# Mutations in a minibinder against Cytomitobacter thioredoxin

The target is thioredoxin from Cytomitobacter.

Target sequence: MNVININQENLNKLESGLCVLDFWAQWCGPCLNFSPIFEQVAKESNDGVSFCKINIDEMSSISQNYNVRSIPTLVILKDGKEIDRKTGSMSAEDLQKWINSNID

Starting binder sequence: NPGDYEMAIKTANGYIIVAELIDIIDGKEIYEVSLKDKKGTEKLFSKKVDSKELAELVMDTLENL

Modelled complex:
């Protein structure tokens, strides 16, 4: 699957289904190092999971609503509801394991 | 694994704080927390701690200075 960059026009994408959100910013070296890992896991994933990147400088109100303080922060949504989160980067294996543990 | 875990915050005045897992010594995870300049290139201060919880506490302390 391709990663979806969230903006004001596609924000409703987060309201349904299973979404994995990556909150990031251009000034965040750790986020830039993590981005290819997020993209790799998205490419290897099934159709049932949407992988979304949210730039906190461009989408500040949504980042505030999720109370995101440190980045990267990853959030799993199910039908618009947060069901889990992780702060900090991780390996592709750990990301896959975490996502899979949240699929019924 | 060292290098697998990093995170950053930006202070209200524009400085960048980074936490990074840098080593595992005898099963203890060693984290370095660094305060960086506004470009994120020069390390102004750093502290090593031996748990993620302590690293988060140091980040919180630096953010509130």
């Amino acid at each position: 699957m391709n990663v979806i960059n969230i903006n004001q026009e596609n924000l409703n994408k987060l309201e349904s289904g299973l979404c994995v959100l990556d909150f990031w910013a251009q000034w965040c070296g750790p986020c830039l190092n993590f981005s290819p890992i997020f993209e790799q896991v998205a490419k290897e994933s099934n159709d049932g999971v949407s992988f979304c990147k949210i730039n906190i400088d461009e989408m500040s109100s949504i980042s505030q609503n999720y109370n995101v303080r440190s980045i990267p922060t990853l959030v799993i949504l199910k039908d618009g509801k947060e069901i889990d989160r992780k702060t900090g980067s991780m390996s592709a294996e750990d990301l896959q394991k975490w996502i899979n543990s949240n699929i019924d | 694994n060292p290098g697998d875990y990093e995170m950053a915050i930006k202070t209200a005045n524009g400085y960048i704080i980074v936490a990074e897992l840098i080593d595992i010594i005898d099963g203890k995870e060693i984290y370095e927390v660094s305060l960086k300049d506004k470009k994120g290139t020069e390390k102004l201060f750093s502290k090593k701690v031996d748990s993620k919880e302590l690293a988060e506490l140091v980040m919180d302390t630096l953010e509130n200075l």

The structures and outcomes described here are all computed predictions, with no experimental measurement behind them.

## Trial 1: I16E

The I16E mutant ranks about the same as the starting design. In the binder's second strand, I16 rests against the ring of target W27. The charged glutamate makes no stable contact with the target, and the binder adopts another pose. The contacts do not explain why this costs nothing, and the starting design remains the running best.

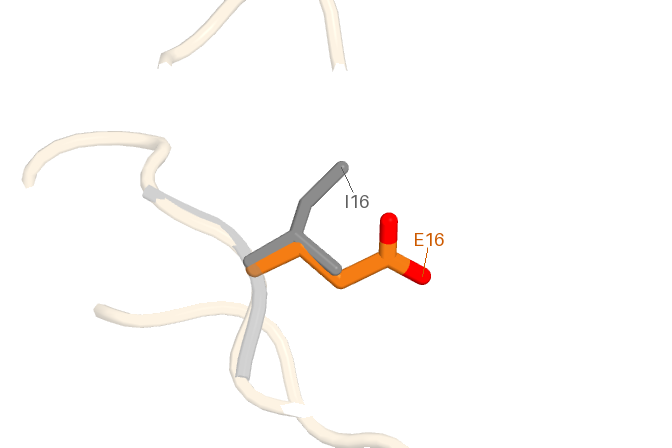
Close-up of I16E with the old binder laid onto the new pose, the old side chain gray and the new one orange; target residues, otherwise blue, are too distant to draw. Dashes in these pictures mark polar contacts in a single prediction; the text goes by what most predictions agree on, which may be fewer bonds.

## Trial 2: A8I

With A8I, the modelled interaction is essentially unchanged in strength. A8, in the binder's first strand, sits against target P30 and shares a backbone hydrogen bond with target I71. The larger, branched isoleucine keeps neither contact, and the binder docks differently, possibly because the original site lacks room for it. The mutation is not kept.

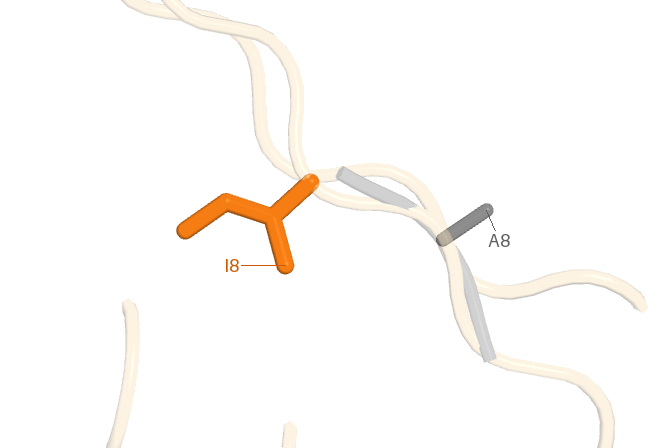
A8I, with the old binder superimposed on the new pose and no target residue near enough to show.

## Trial 3: K10R

K10R scores about level with the running best. The lysine in the binder's first strand lies against target W27, probably through the hydrocarbon part of its side chain. Arginine preserves the positive charge, yet the pose changes and R10 has no lasting partner on the target. K10 stays in place.

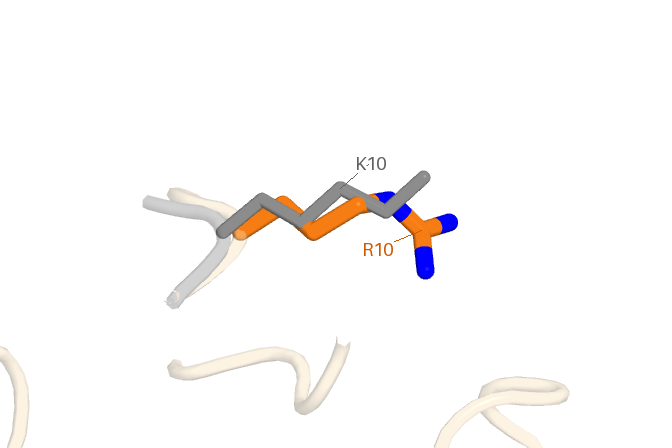
K10R, with the old binder overlaid on the new pose and no target residue within drawing range.

## Trial 4: I16F

The I16F design is neither a better nor a poorer predicted binder. Phenylalanine meets target W27, as isoleucine does. Elsewhere, binder E56 gains a hydrogen bond to target T87, while binder D4 loses its backbone hydrogen bond with target M90 and binder A8 loses contact with target P30. These changes may offset one another, and the mutation is not carried forward.

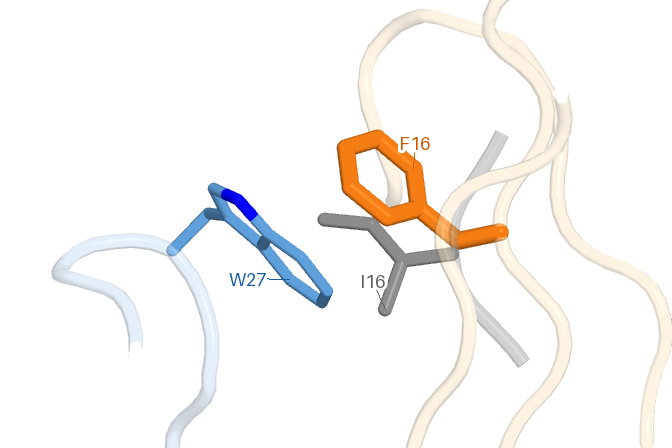
I16F shown with target W27.

## Trial 5: I16M

I16M ranks worse than the running best, which is still the starting design. The mutant cannot be placed reliably on the target, so it is unclear whether methionine retains the contact of I16 with target W27. Hydrophobicity alone does not account for the decline, since both glutamate and phenylalanine leave the ranking about level. I16 is retained.

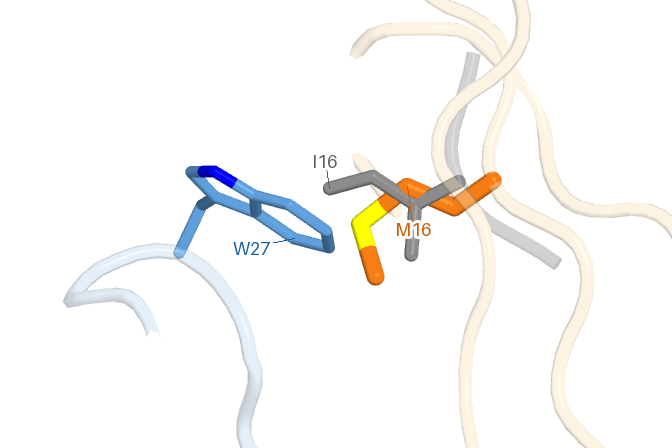
I16M shown with target W27.

## Trial 6: Y5F

Y5F yields a better predicted binder. In the binder's first strand, Y5 lies over target G88, and F5 contacts both G88 and the neighboring T87. Glycine has no side chain, which lets a flat ring approach the target's backbone closely. Removing the hydroxyl may help the ring settle there without partly burying a polar group. The Y5F design becomes the running best.

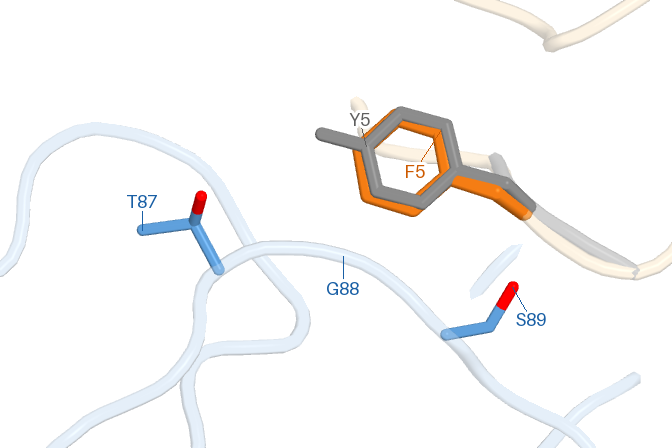
Y5F alongside target T87, G88 and S89.

## Trial 7: I9M

Adding I9M makes the modelled interaction much stronger. In the running best, I9 of the binder's first strand touches target R69 and S70, whereas M9 touches only S70, so added contacts do not explain the gain. One possibility is that the flexible, unbranched methionine fits this target loop more comfortably than isoleucine. The running best now carries Y5F and I9M.

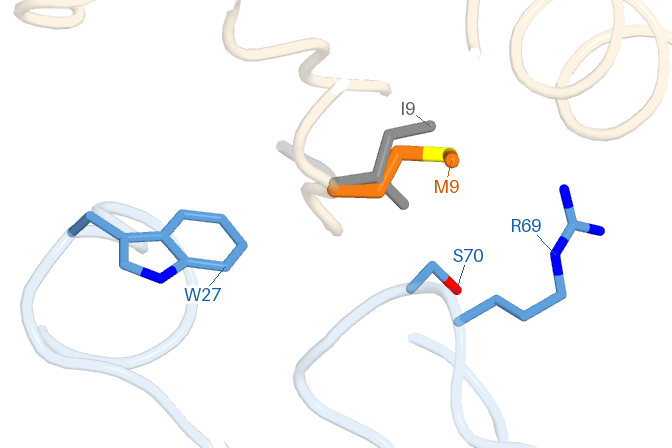
I9M alongside target W27, R69 and S70.

## Trial 8: F5Q

F5Q scores far below the running best. The phenylalanine ring covers target T87 and G88, but glutamine finds no consistent contact and the binder shifts to another pose. A flexible, polar amide is probably a poor substitute for a broad nonpolar face on this flat patch of the target. The binder keeps F5.

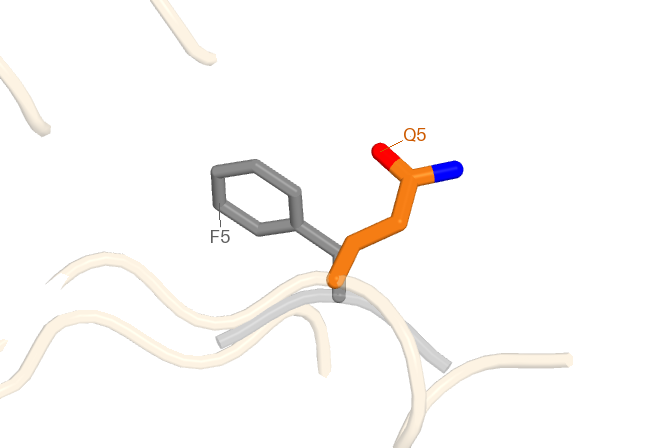
F5Q, with the old binder aligned to the new pose and no target residue close enough to appear.

## Trial 9: E6D

The E6D mutant is a much poorer predicted binder. E6, in the binder's first strand, rests on target P30, hydrogen-bonds to target N33 and is tied to target S89 by hydrogen bonds involving the backbone. D6 holds none of these contacts, and the pose changes. Aspartate has the same charge but is one methylene shorter, which suggests that charge alone is insufficient here. The mutation is discarded.

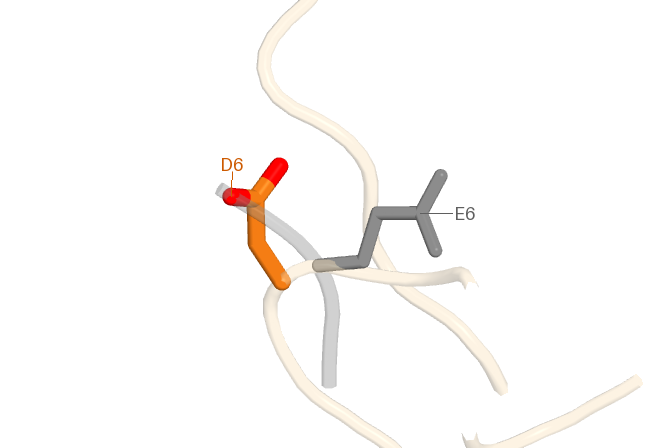
E6D, with the old binder laid over the new pose and no target residue near enough to draw.

## Trial 10: K47V

K47V ranks better than the running best. Position 47 lies in the binder's fourth strand, where neither lysine nor valine makes a persistent contact with the target, so the interface offers no direct explanation. Valine generally favors β-strands and may stabilize the binder's own fold, although this is only an inference. K47V joins Y5F and I9M in the running best.

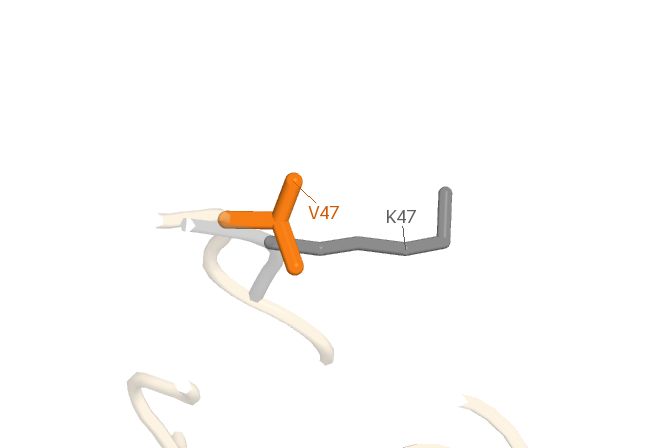
K47V, with no target residue within drawing range.

## Trial 11: A12K

A12K leaves the ranking about where it is. The residue belongs to a binder loop and has no stable target contact as either alanine or lysine. The added length and positive charge are probably accommodated by solvent, and the mutation is not adopted.

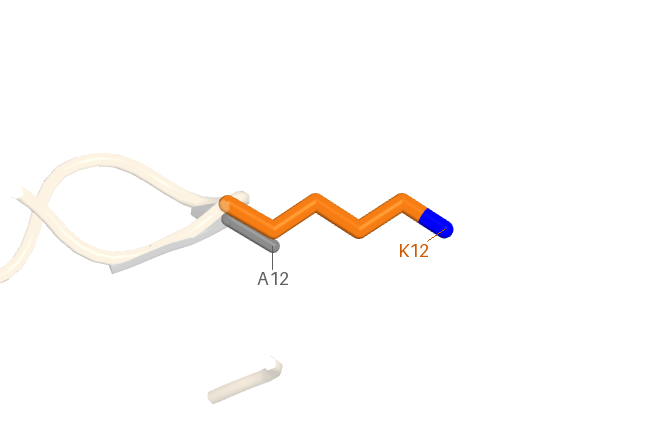
A12K, with the target too distant to show.

## Trial 12: E42K

After E42K, the modelled interaction is about as strong as before. Neither the glutamate nor the lysine at this binder loop position engages the target in a sustained way, which may be why even a charge reversal has little effect. The running best is unchanged.

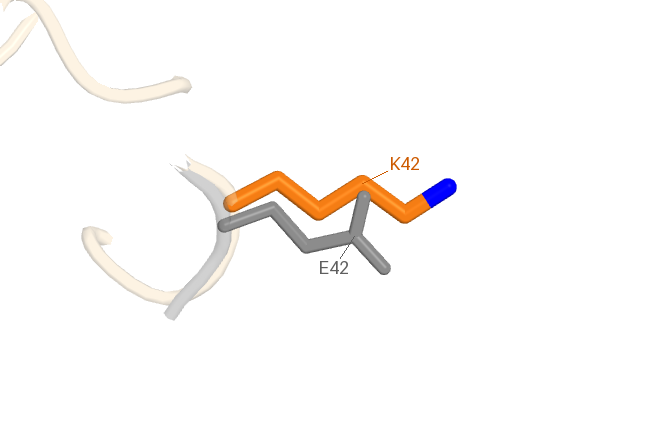
E42K, with no target residue close enough to appear.

## Trial 13: T61S

T61S scores on a par with the running best. The site is in the binder's helix, near D60 and E63, which form salt bridges with target R69, but neither threonine nor serine has a regular target partner. Binder E56 gains a hydrogen bond to target T87, again without a net benefit, as in the I16F trial. T61 is kept.

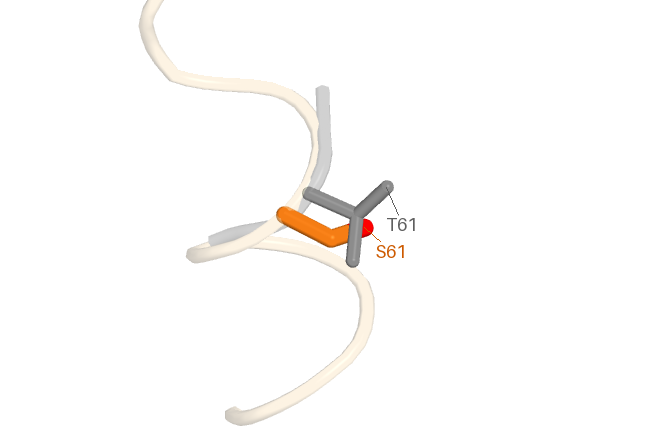
T61S, with no target residue near enough to draw.

## Trial 14: A8Y

A8Y ranks far worse than the running best. Alanine fits against target P30 while its backbone pairs with target I71, but the tyrosine mutant has no dependable docked arrangement. A bulky ring may prevent the two backbones from approaching each other. Limited room would also fit A8I, which changes the pose of the starting design, though without lowering its rank. A8 remains.

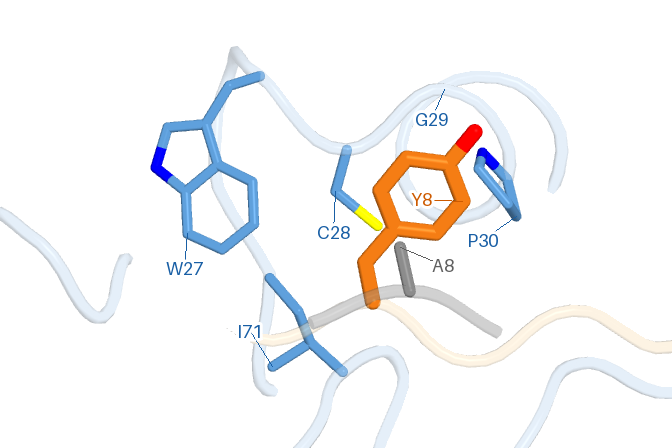
A8Y shown with target W27, C28, G29, P30 and I71.

## Trial 15: F5A

With F5A, the modelled interaction gets weaker. F5 lies against target G88 in the running best, whereas alanine only grazes target S89. Binder E6 also loses its hydrogen bond to target N33, and binder D4 comes close to target D94, another negative charge. A new hydrogen bond from binder E56 to target T87 apparently fails to compensate. Together with F5Q, the result suggests that the ring helps seat this part of the strand, and F5 is retained.

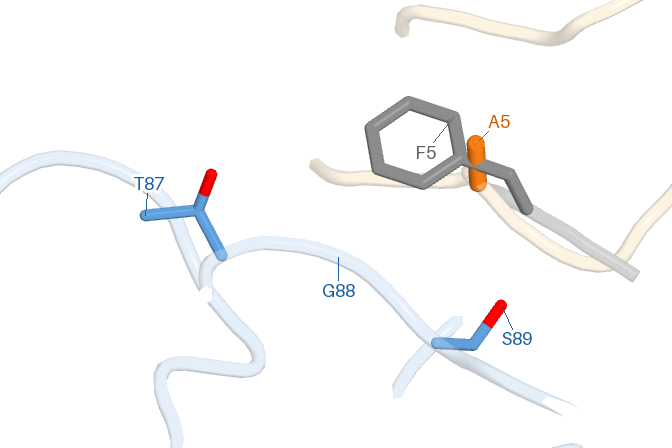
F5A alongside target T87, G88 and S89.

## Trial 16: E6N

E6N gives a poorer predicted binder. Asparagine preserves the contact with target P30 and the backbone hydrogen bonding with target S89, but loses the hydrogen bond to target N33. Binder A8 also shifts its contact from target P30 to C28. Both shorter replacements at position 6 rank worse, whether charged or neutral, so the reach of glutamate probably matters. The mutation is not carried forward.

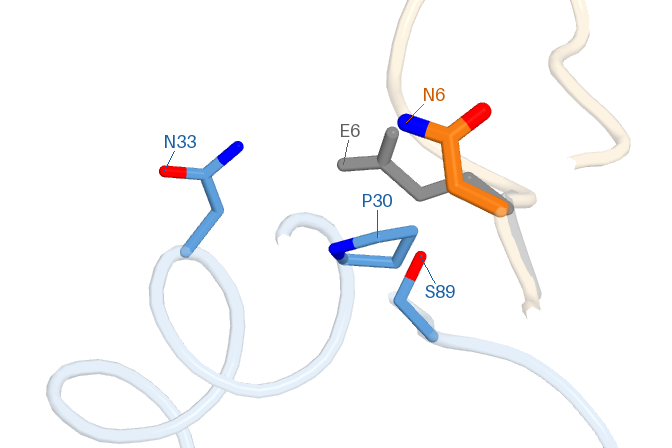
E6N alongside target P30, N33 and S89.

## Final design: Y5F, I9M and K47V

The best design overall carries Y5F, I9M and K47V. It ranks far better than the starting design, and its interface is predicted with confidence.

Final binder sequence: NPGDFEMAMKTANGYIIVAELIDIIDGKEIYEVSLKDKKGTEKLFSVKVDSKELAELVMDTLENL

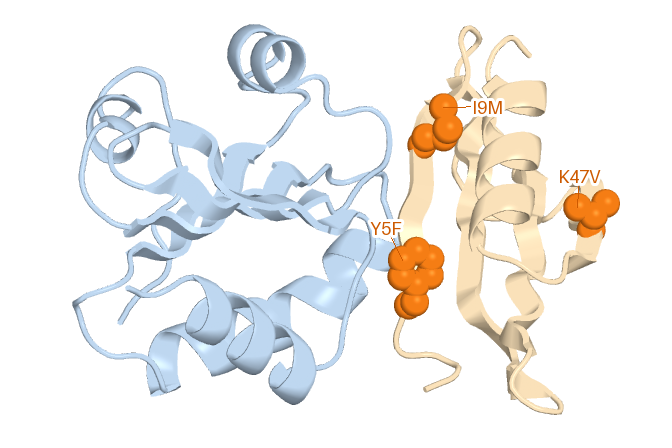
The whole final complex, with the target pale blue, the binder pale orange and the side chains changed by Y5F, I9M and K47V as orange spheres.

## What the predictions favor against this target

The modelled interface rests on the binder's first strand and the loop before it. Hydrogen bonds involving the backbone link binder D4 to target S89 and M90, binder E6 to target S89, and binder A8 to target I71. Along this strand, the predictions favor phenylalanine at position 5 over target G88, glutamate at 6 long enough to reach target N33, a small alanine at 8 beside target P30, and a flexible methionine at 9 against target S70.

Around the strand, binder K10 and I16 lie against target W27, and none of the replacements tried improves on them. The acidic binder residues D60 and E63 pair with target R69, although no trial tests their contribution. Away from the interface, valine is favored over lysine at binder position 47, while the mutations at 12, 42 and 61 make little difference.

The predictions argue against removing the binder's ring at position 5, shortening the glutamate at 6, placing a large aromatic residue at 8, or using methionine at 16.